Designing a minibinder against bacterial phenylphosphate carboxylase subunit delta

Target sequence: MPGDGYTKSNKVVDIKALVLDVDGVLTDSMIYITDEGVELKAFNARDGHGIRMLMRAGIVVAMITGRMSGALKHRAKELGIEHVIEGSLDKGKSIKEVADRLGIGLKEIAYMGDDVVDLPAMSVCGFSIAPSDAMDEVKARADIITRLPGGKGAVREAIDIILKSKGLYHKVMARYGV

Starting binder: MPVQYLVVVEHKGKRFALVYNENTDSLTLLGPLDGYSPADAAEFDLDDVDEDEIDEAIAEAKREGRYFDLDDL

Here is the predicted structure of the unmutated complex.
Amino acid sequence: MPGDGYTKSNKVVDIKALVLDVDGVLTDSMIYITDEGVELKAFNARDGHGIRMLMRAGIVVAMITGRMSGALKHRAKELGIEHVIEGSLDKGKSIKEVADRLGIGLKEIAYMGDDVVDLPAMSVCGFSIAPSDAMDEVKARADIITRLPGGKGAVREAIDIILKSKGLYHKVMARYGV
Amino acid sequence: MPVQYLVVVEHKGKRFALVYNENTDSLTLLGPLDGYSPADAAEFDLDDVDEDEIDEAIAEAKREGRYFDLDDL
């Protein structure tokens, strides 16, 4: 305990999975409900492309949400995301379930959340991330805060951080001539 | 407004990028700065770096206003 310049440290290179909250992370927190009760969600296209890039790099993507949504099921299917927990009442329990399904440790999981319900998952993961417009209590506890807000590229930014930290960014970008 | 500094430390002759988050008082290792090497990233251990050197690297980043930017990676 010689210095007082930090109290904890993390190592992004060890991350094997990215687990995402949905509303306020993949979306801008707006929930659209029609007169017929149909829920609409707006997802960011660049986030989706980033998710595909991360998966091609061998890093698993999973989702945990407290809501049930047909729109989410469709989005997860079109992105090829196999690990989705809906209706979660305890995201701390849910992230442990994801770790068990994947056969990895909690410290090998990056978690991105925006609201206080995400704190149990963020407190046990190896690398916690919050979008710029996350609740103050969440930003106060995140390891990294993105510059971009939820639903507006924050997930893509987090993915780029992970890819660059693991030395995989250039490799995944090569197919695009960059 | 969170304050995230790009902190640079040297380990075995190589420069490594970290983010110091002043709000959480935490360091996050992002990786080598001078070209990625999986061996270097895997071998880097913050406990191997002198605590006084880490404290000075944080202080320097603050003095210089060296904020974390994804483009620094």
């Amino acid at each position: 305990m010689p210095g007082d310049g930090y109290t904890k440290s993390n190592k992004v290179v060890d991350i094997k999975a990215l687990v995402l909250d949905v509303d306020g992370v993949l979306t801008d927190s707006m929930i659209y409900i029609t007169d017929e009760g149909v829920e609409l969600k707006a997802f960011n296209a660049r986030d989706g492309h980033g998710i595909r890039m991360l998966m091609r790099a061998g890093i698993v993507v999973a989702m945990i949400t407290g809501r049930m949504s047909g729109a989410l099921k469709h989005r997860a299917k079109e992105l090829g995301i196999e690990h989705v927990i809906e209706g979660s009442l305890d995201k701390g329990k849910s992230i442990k379930e994801v770790a068990d399904r994947l056969g990895i440790g909690l410290k090998e999981i990056a978690y991105m959340g925006d609201d206080v319900v995400d704190l149990p998952a963020m407190s046990v993961c190896g690398f916690s991330i919050a979008p710029s417009d996350a609740m103050d209590e969440v930003k106060a506890r995140a390891d990294i805060i993105t510059r971009l807000p939820g639903g507006k590229g924050a997930v893509r930014e987090a993915i780029d951080i992970i890819l660059k930290s693991k030395g995989l960014y250039h490799k995944v970008m090569a197919r695009y001539g960059v | 407004m969170p304050v995230q500094y790009l902190v640079v430390v040297e380990h075995k002759g190589k420069r490594f990028a970290l983010v110091y988050n002043e709000n959480t008082d935490s360091l996050t290792l992002l990786g080598p700065l001078d070209g990625y090497s999986p061996a270097d990233a895997a071998e880097f251990d913050l406990d191997d770096v002198d605590e006084d050197e880490i404290d000075e690297a944080i202080a320097e980043a603050k003095r210089e206003g060296r904020y974390f930017d994804l483009d620094d990676l």

All structures and effects described here come from computed predictions of the interface, not from measurements.

1. Problem: What does Leu29Val, in the binder's third strand, do to the starting design? Solution: It is predicted to improve binding and becomes the baseline. Either residue forms backbone hydrogen bonds with target Asn10 and Val12 and rests against Lys11. The contacts do not explain the gain, though β-branched valine may suit a strand better.

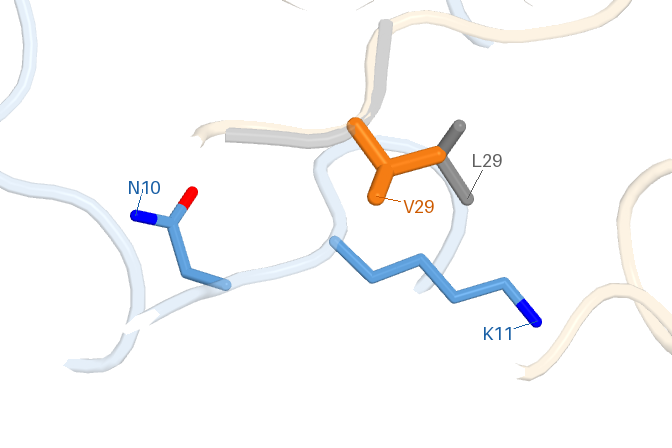
Leu29Val, with the old side chain in gray, the new one in orange, and target Asn10 and Lys11 in blue. Each close-up shows one of several predicted models, with close polar atoms joined by dashes; the text follows the consensus of the predictions, so the two can differ.

2. Problem: How does Thr24Ser/Leu27Val, in a loop and the third strand, compare? Solution: The pair is predicted to be advantageous and joins the baseline. Ser24 keeps threonine's contact with target Arg141 and adds a hydrogen bond to the Ala142 backbone. Binder Val27, like leucine, touches target Tyr6 and pairs with the backbone of Lys8 and Asn10. The added bond or valine's preference for strands could help, but neither change is tested alone.

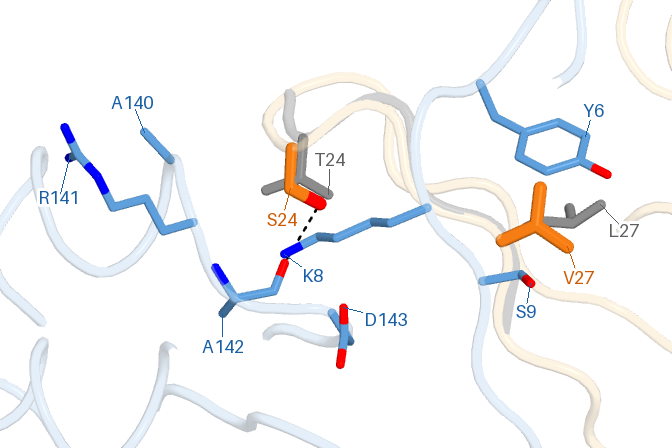
Thr24Ser/Leu27Val with target Tyr6, Lys8, Arg141 and Ala142.

3. Problem: What follows from Ala41Val/Asp69Trp, in the first helix and a late loop? Solution: This mutant is predicted to impair binding, so the baseline stands. Val41 retains alanine's contacts with target Lys11 and Val13. Trp69 lies against target Arg147 but cannot form aspartate's salt bridge, and binder Leu70 loses its hold on target Lys164. These losses may account for the decline.

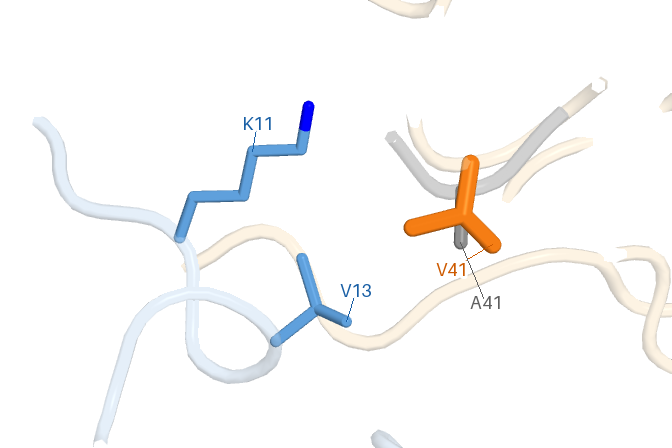
Ala41Val with target Lys11 and Val13.

4. Problem: What about the loop changes Ser24Lys/Asp69Tyr? Solution: Together they are predicted to be very damaging and are dropped. Lys24 gains a salt bridge to target Asp143 and bonds to the backbone of Arg141 instead of Ala142. Tyr69 replaces the salt bridge to target Arg147 with simple packing. Binder Tyr20, Asp25 and Thr28 also lose contacts, so the new charge pair apparently cannot offset the wider disturbance.

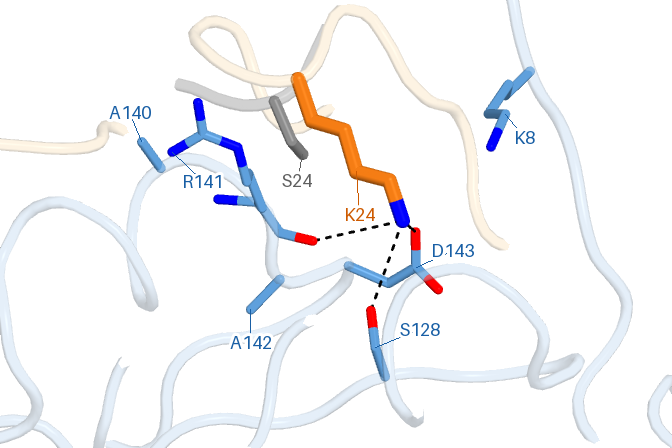
Ser24Lys with target Arg141, Ala142 and Asp143.

5. Problem: How does Gln4Ile/Asn23Val, in the first strand and a loop, fare? Solution: It is predicted to impair binding severely and is not kept. Ile4 still touches target Ile145 but has no amide to bond with its backbone. Val23 settles against target Ala140, which asparagine only grazes, while binder Asn21 and Ser24 lose hydrogen bonds to target Asp143 and Ala142. Extra packing seems a poor exchange for these polar links.

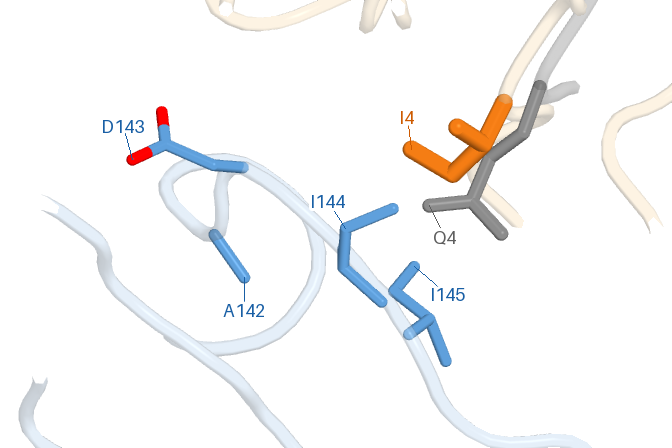
Gln4Ile with target Ile144 and Ile145.

6. Problem: What happens when Thr28Val swaps a hydroxyl for a methyl in the third strand? Solution: The change is predicted to be damaging, and threonine stays. Valine keeps the packing against target Phe127 and Ile144 and reaches Asp143, but gives up the hydrogen bond to Asn10. Binder Asn21 and Asp25 lose bonds too. Since the shapes are so similar, the hydroxyl probably matters.

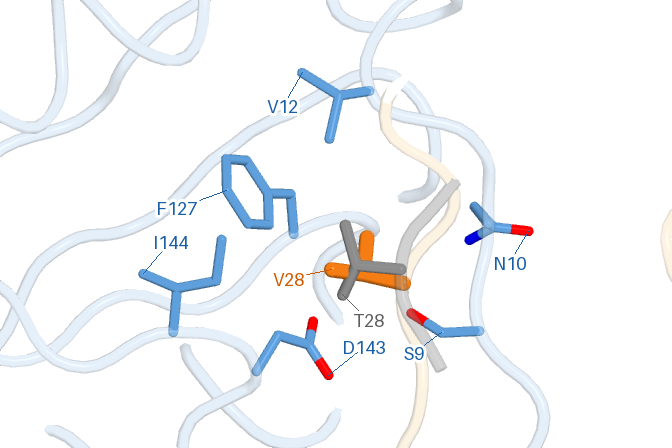
Thr28Val with target Asn10, Phe127, Asp143 and Ile144.

7. Problem: What does Val27Trp do in the same strand? Solution: It is predicted to be highly damaging and is discarded. Valine sits against target Tyr6, its backbone paired with Lys8 and Asn10. The mutant cannot be placed reliably on the target, so its contacts are unknown; the bulky indole may obstruct that pairing.

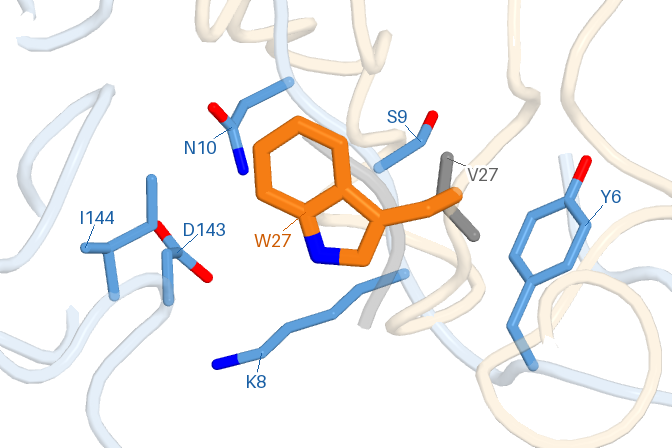
Val27Trp laid onto the baseline's pose, with target Tyr6, Lys8 and Asn10.

8. Problem: Where does Asp25Leu/Tyr36Gln, in the third strand and the following loop, lead? Solution: It is predicted to impair binding greatly, leaving the baseline unchanged. Asp25 touches target Tyr6 and bonds to Thr7 through both backbone and side chain, while binder Tyr36 lies along target Ser165 to Gly167. No dependable arrangement emerges for the mutant. Losing the carboxylate, the aromatic ring or both could be responsible.

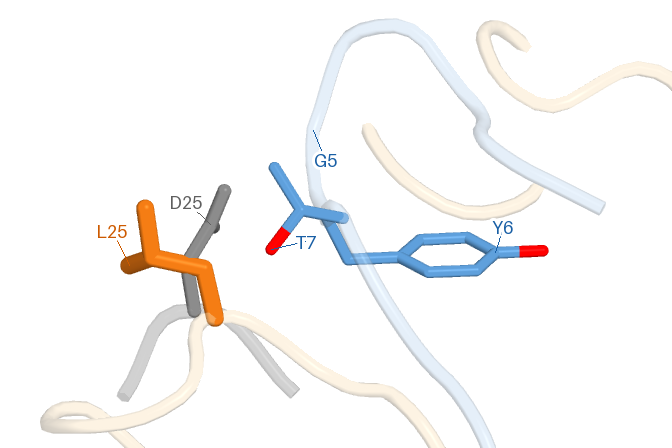
Asp25Leu laid onto the baseline's pose, with target Gly5, Tyr6 and Thr7.

9. Problem: And the strand and loop combination Thr28Asn/Tyr36Gln? Solution: This mutant is predicted to be very damaging and is set aside. Asn28 preserves the hydrogen bond to target Asn10 and adds another to the Asp143 backbone. Gln36, however, merely brushes target Gly167, losing tyrosine's bonds to Ser165 and Lys166. The backbones of binder Ala41, Ala42 and Phe44 also release target Lys11, suggesting that the ring helps position this region.

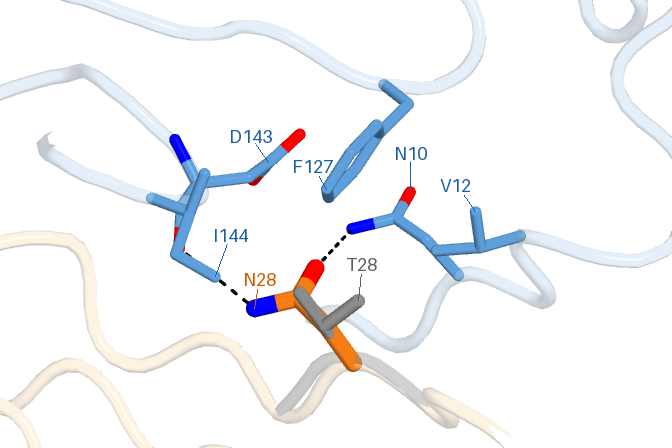
Thr28Asn with target Asn10, Phe127 and Asp143.

10. Problem: What is the effect of Phe44Glu, in the loop after the first helix? Solution: It is predicted to impair binding sharply, so phenylalanine remains. Position 44 trades its backbone bond to target Lys11 for contact with Val13. Binder Asp45 gains a salt bridge to that lysine, but binder Asp25 and Ser26 lose contacts with target Thr7 and Lys8. The ring may support the loop's shape.

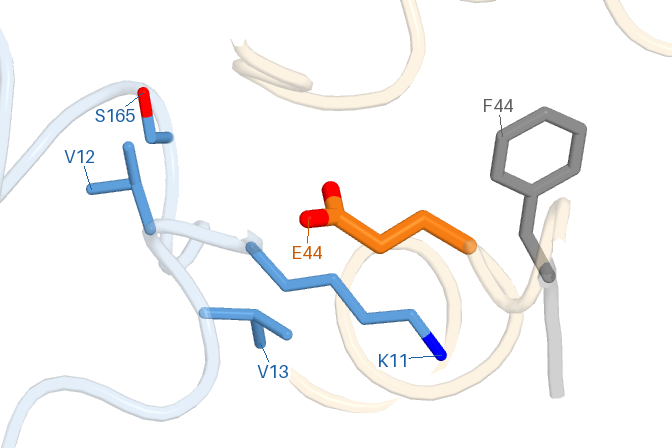
Phe44Glu with target Lys11 and Val13.

11. Problem: How does Asp47Trp, further along that loop, behave? Solution: It is predicted to be damaging and is not adopted. Neither side chain touches the target consistently, so the contacts leave this result unexplained.

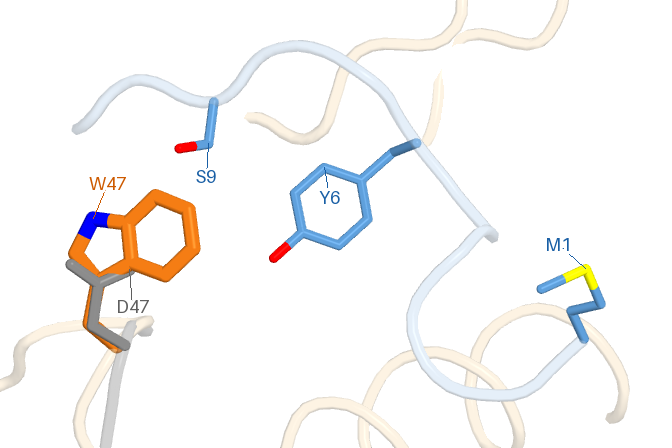
Asp47Trp with target Met1, Tyr6 and Ser9.

12. Problem: What comes of Thr28Leu/Leu70Gln, in the third strand and the binder's tail? Solution: The pair is predicted to be severely damaging, and the baseline holds. Leu28 spreads across target Ser9, Val12, Phe127, Asp143 and Ile144 but lacks threonine's bond to Asn10, and binder Asn21 and Asp25 again lose hydrogen bonds. Gln70 keeps contact with target Ile161, leaves Asp160, and bonds to Lys164 by side chain instead of backbone. Either change could be costly.

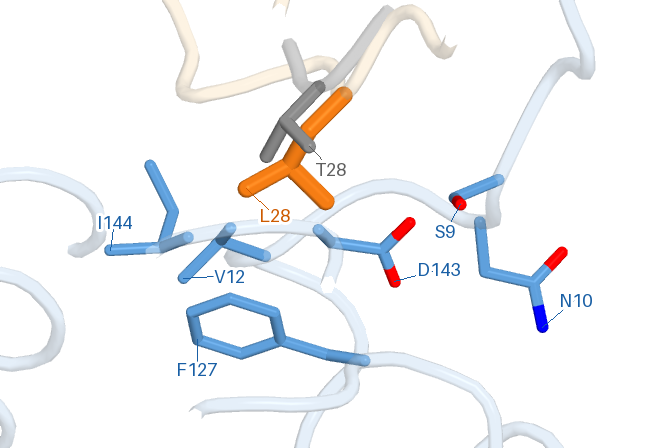
Thr28Leu with target Ser9, Asn10, Phe127 and Ile144.

13. Problem: How does Asn23Val/Ser26Arg, in a loop and the third strand, turn out? Solution: It is predicted to improve binding and becomes the baseline. Val23 nestles against target Lys139 and Ile145, whereas asparagine hardly engages. Serine's contact with target Lys8 gives way to arginine's with Thr7 and Arg141, plus a salt bridge to Asp143. Binder Val27 shifts its backbone pairing to target Thr7 and Ser9. Both packing and charge plausibly contribute, though Val23 also appears in a strongly disfavored mutant with Ile4.

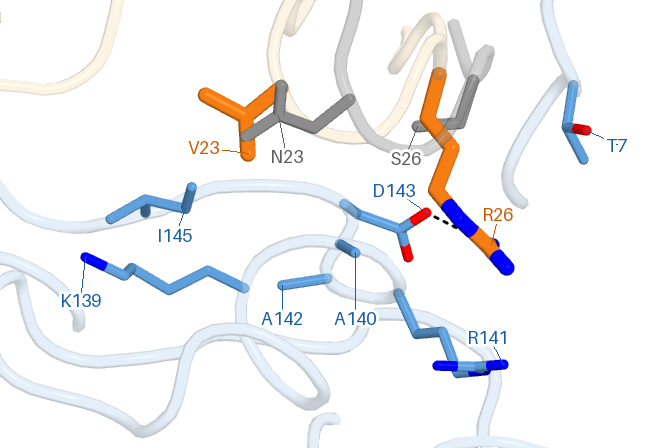
Asn23Val/Ser26Arg with target Thr7, Lys139, Arg141, Asp143 and Ile145.

14. Problem: What does Leu30Glu/Leu70Ala do in the third strand and tail? Solution: These changes are predicted to impair binding greatly and are left out. Leu30 only skims target Val12, Ile144, Ile161 and Ser165; the backbone of binder Glu30 bonds to that serine. Ala70 retains target Ile161 and Lys164 but loses Asp160. Charge beside a largely nonpolar patch, reduced tail packing or both may be the cause.

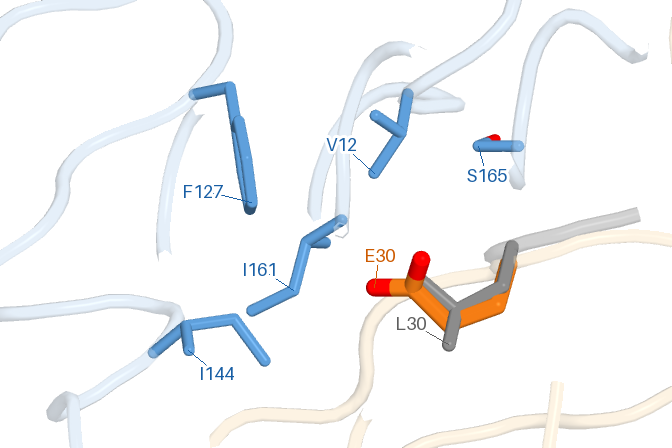
Leu30Glu with target Val12, Ile144, Ile161 and Ser165.

15. Problem: What if Gly31Lys adds a side chain to the third strand? Solution: It is predicted to be tolerated, with essentially no difference, so the baseline keeps glycine. Lysine reaches target Ser165, where glycine has no lasting contact, and binder Leu30 meets target Val12. These additions apparently count for little.

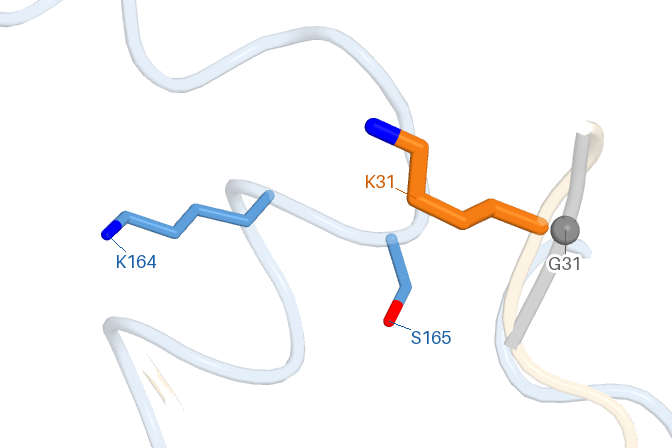
Gly31Lys with target Lys164 and Ser165.

The best design is mutant 13, carrying Asn23Val/Thr24Ser/Ser26Arg/Leu27Val/Leu29Val. It is predicted to bind far better than the starting design, with a confidently modelled interface.

Final binder: MPVQYLVVVEHKGKRFALVYNEVSDRVTVLGPLDGYSPADAAEFDLDDVDEDEIDEAIAEAKREGRYFDLDDL

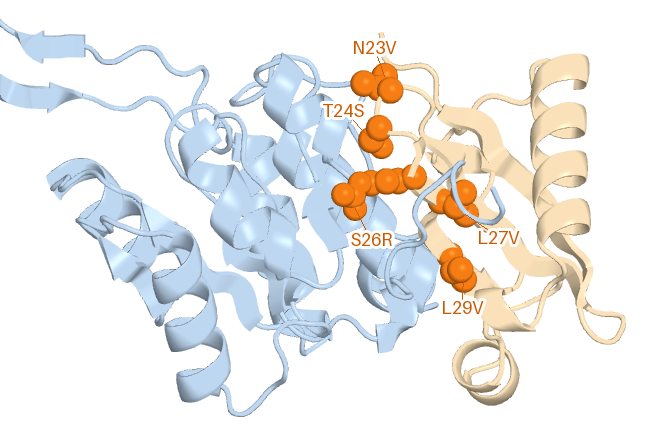
The final complex, with the target in pale blue, the binder in pale orange and the changed side chains as orange spheres.

The predictions favor a binder whose third strand pairs with the target backbone at Thr7, Ser9 and Val12. That strand does best with compact valines at 27 and 29, alongside Asp25 and a Thr28 whose hydroxyl bonds to target Ser9. Binder Val23, Ser24 and Arg26, each introduced with another change, offer packing, a hydrogen bond and a salt bridge to the target's Lys139 to Ile145 stretch. The amides of binder Gln4 and Asn21 hold that stretch's backbone.

Around this core, the favored design keeps aromatic Tyr36 against target Lys166, the backbone of binder Ala41, Ala42 and Phe44 around target Lys11, and nonpolar binder Leu70 on target Ile161. The predictions argue against tryptophan at binder positions 27 or 47, valine at 28 and glutamate at 44. Paired changes also caution, less specifically, against replacing binder Gln4, Asp25, Leu30, Tyr36, Asp69 or Leu70, particularly where a hydrogen bond or salt bridge is traded for packing alone.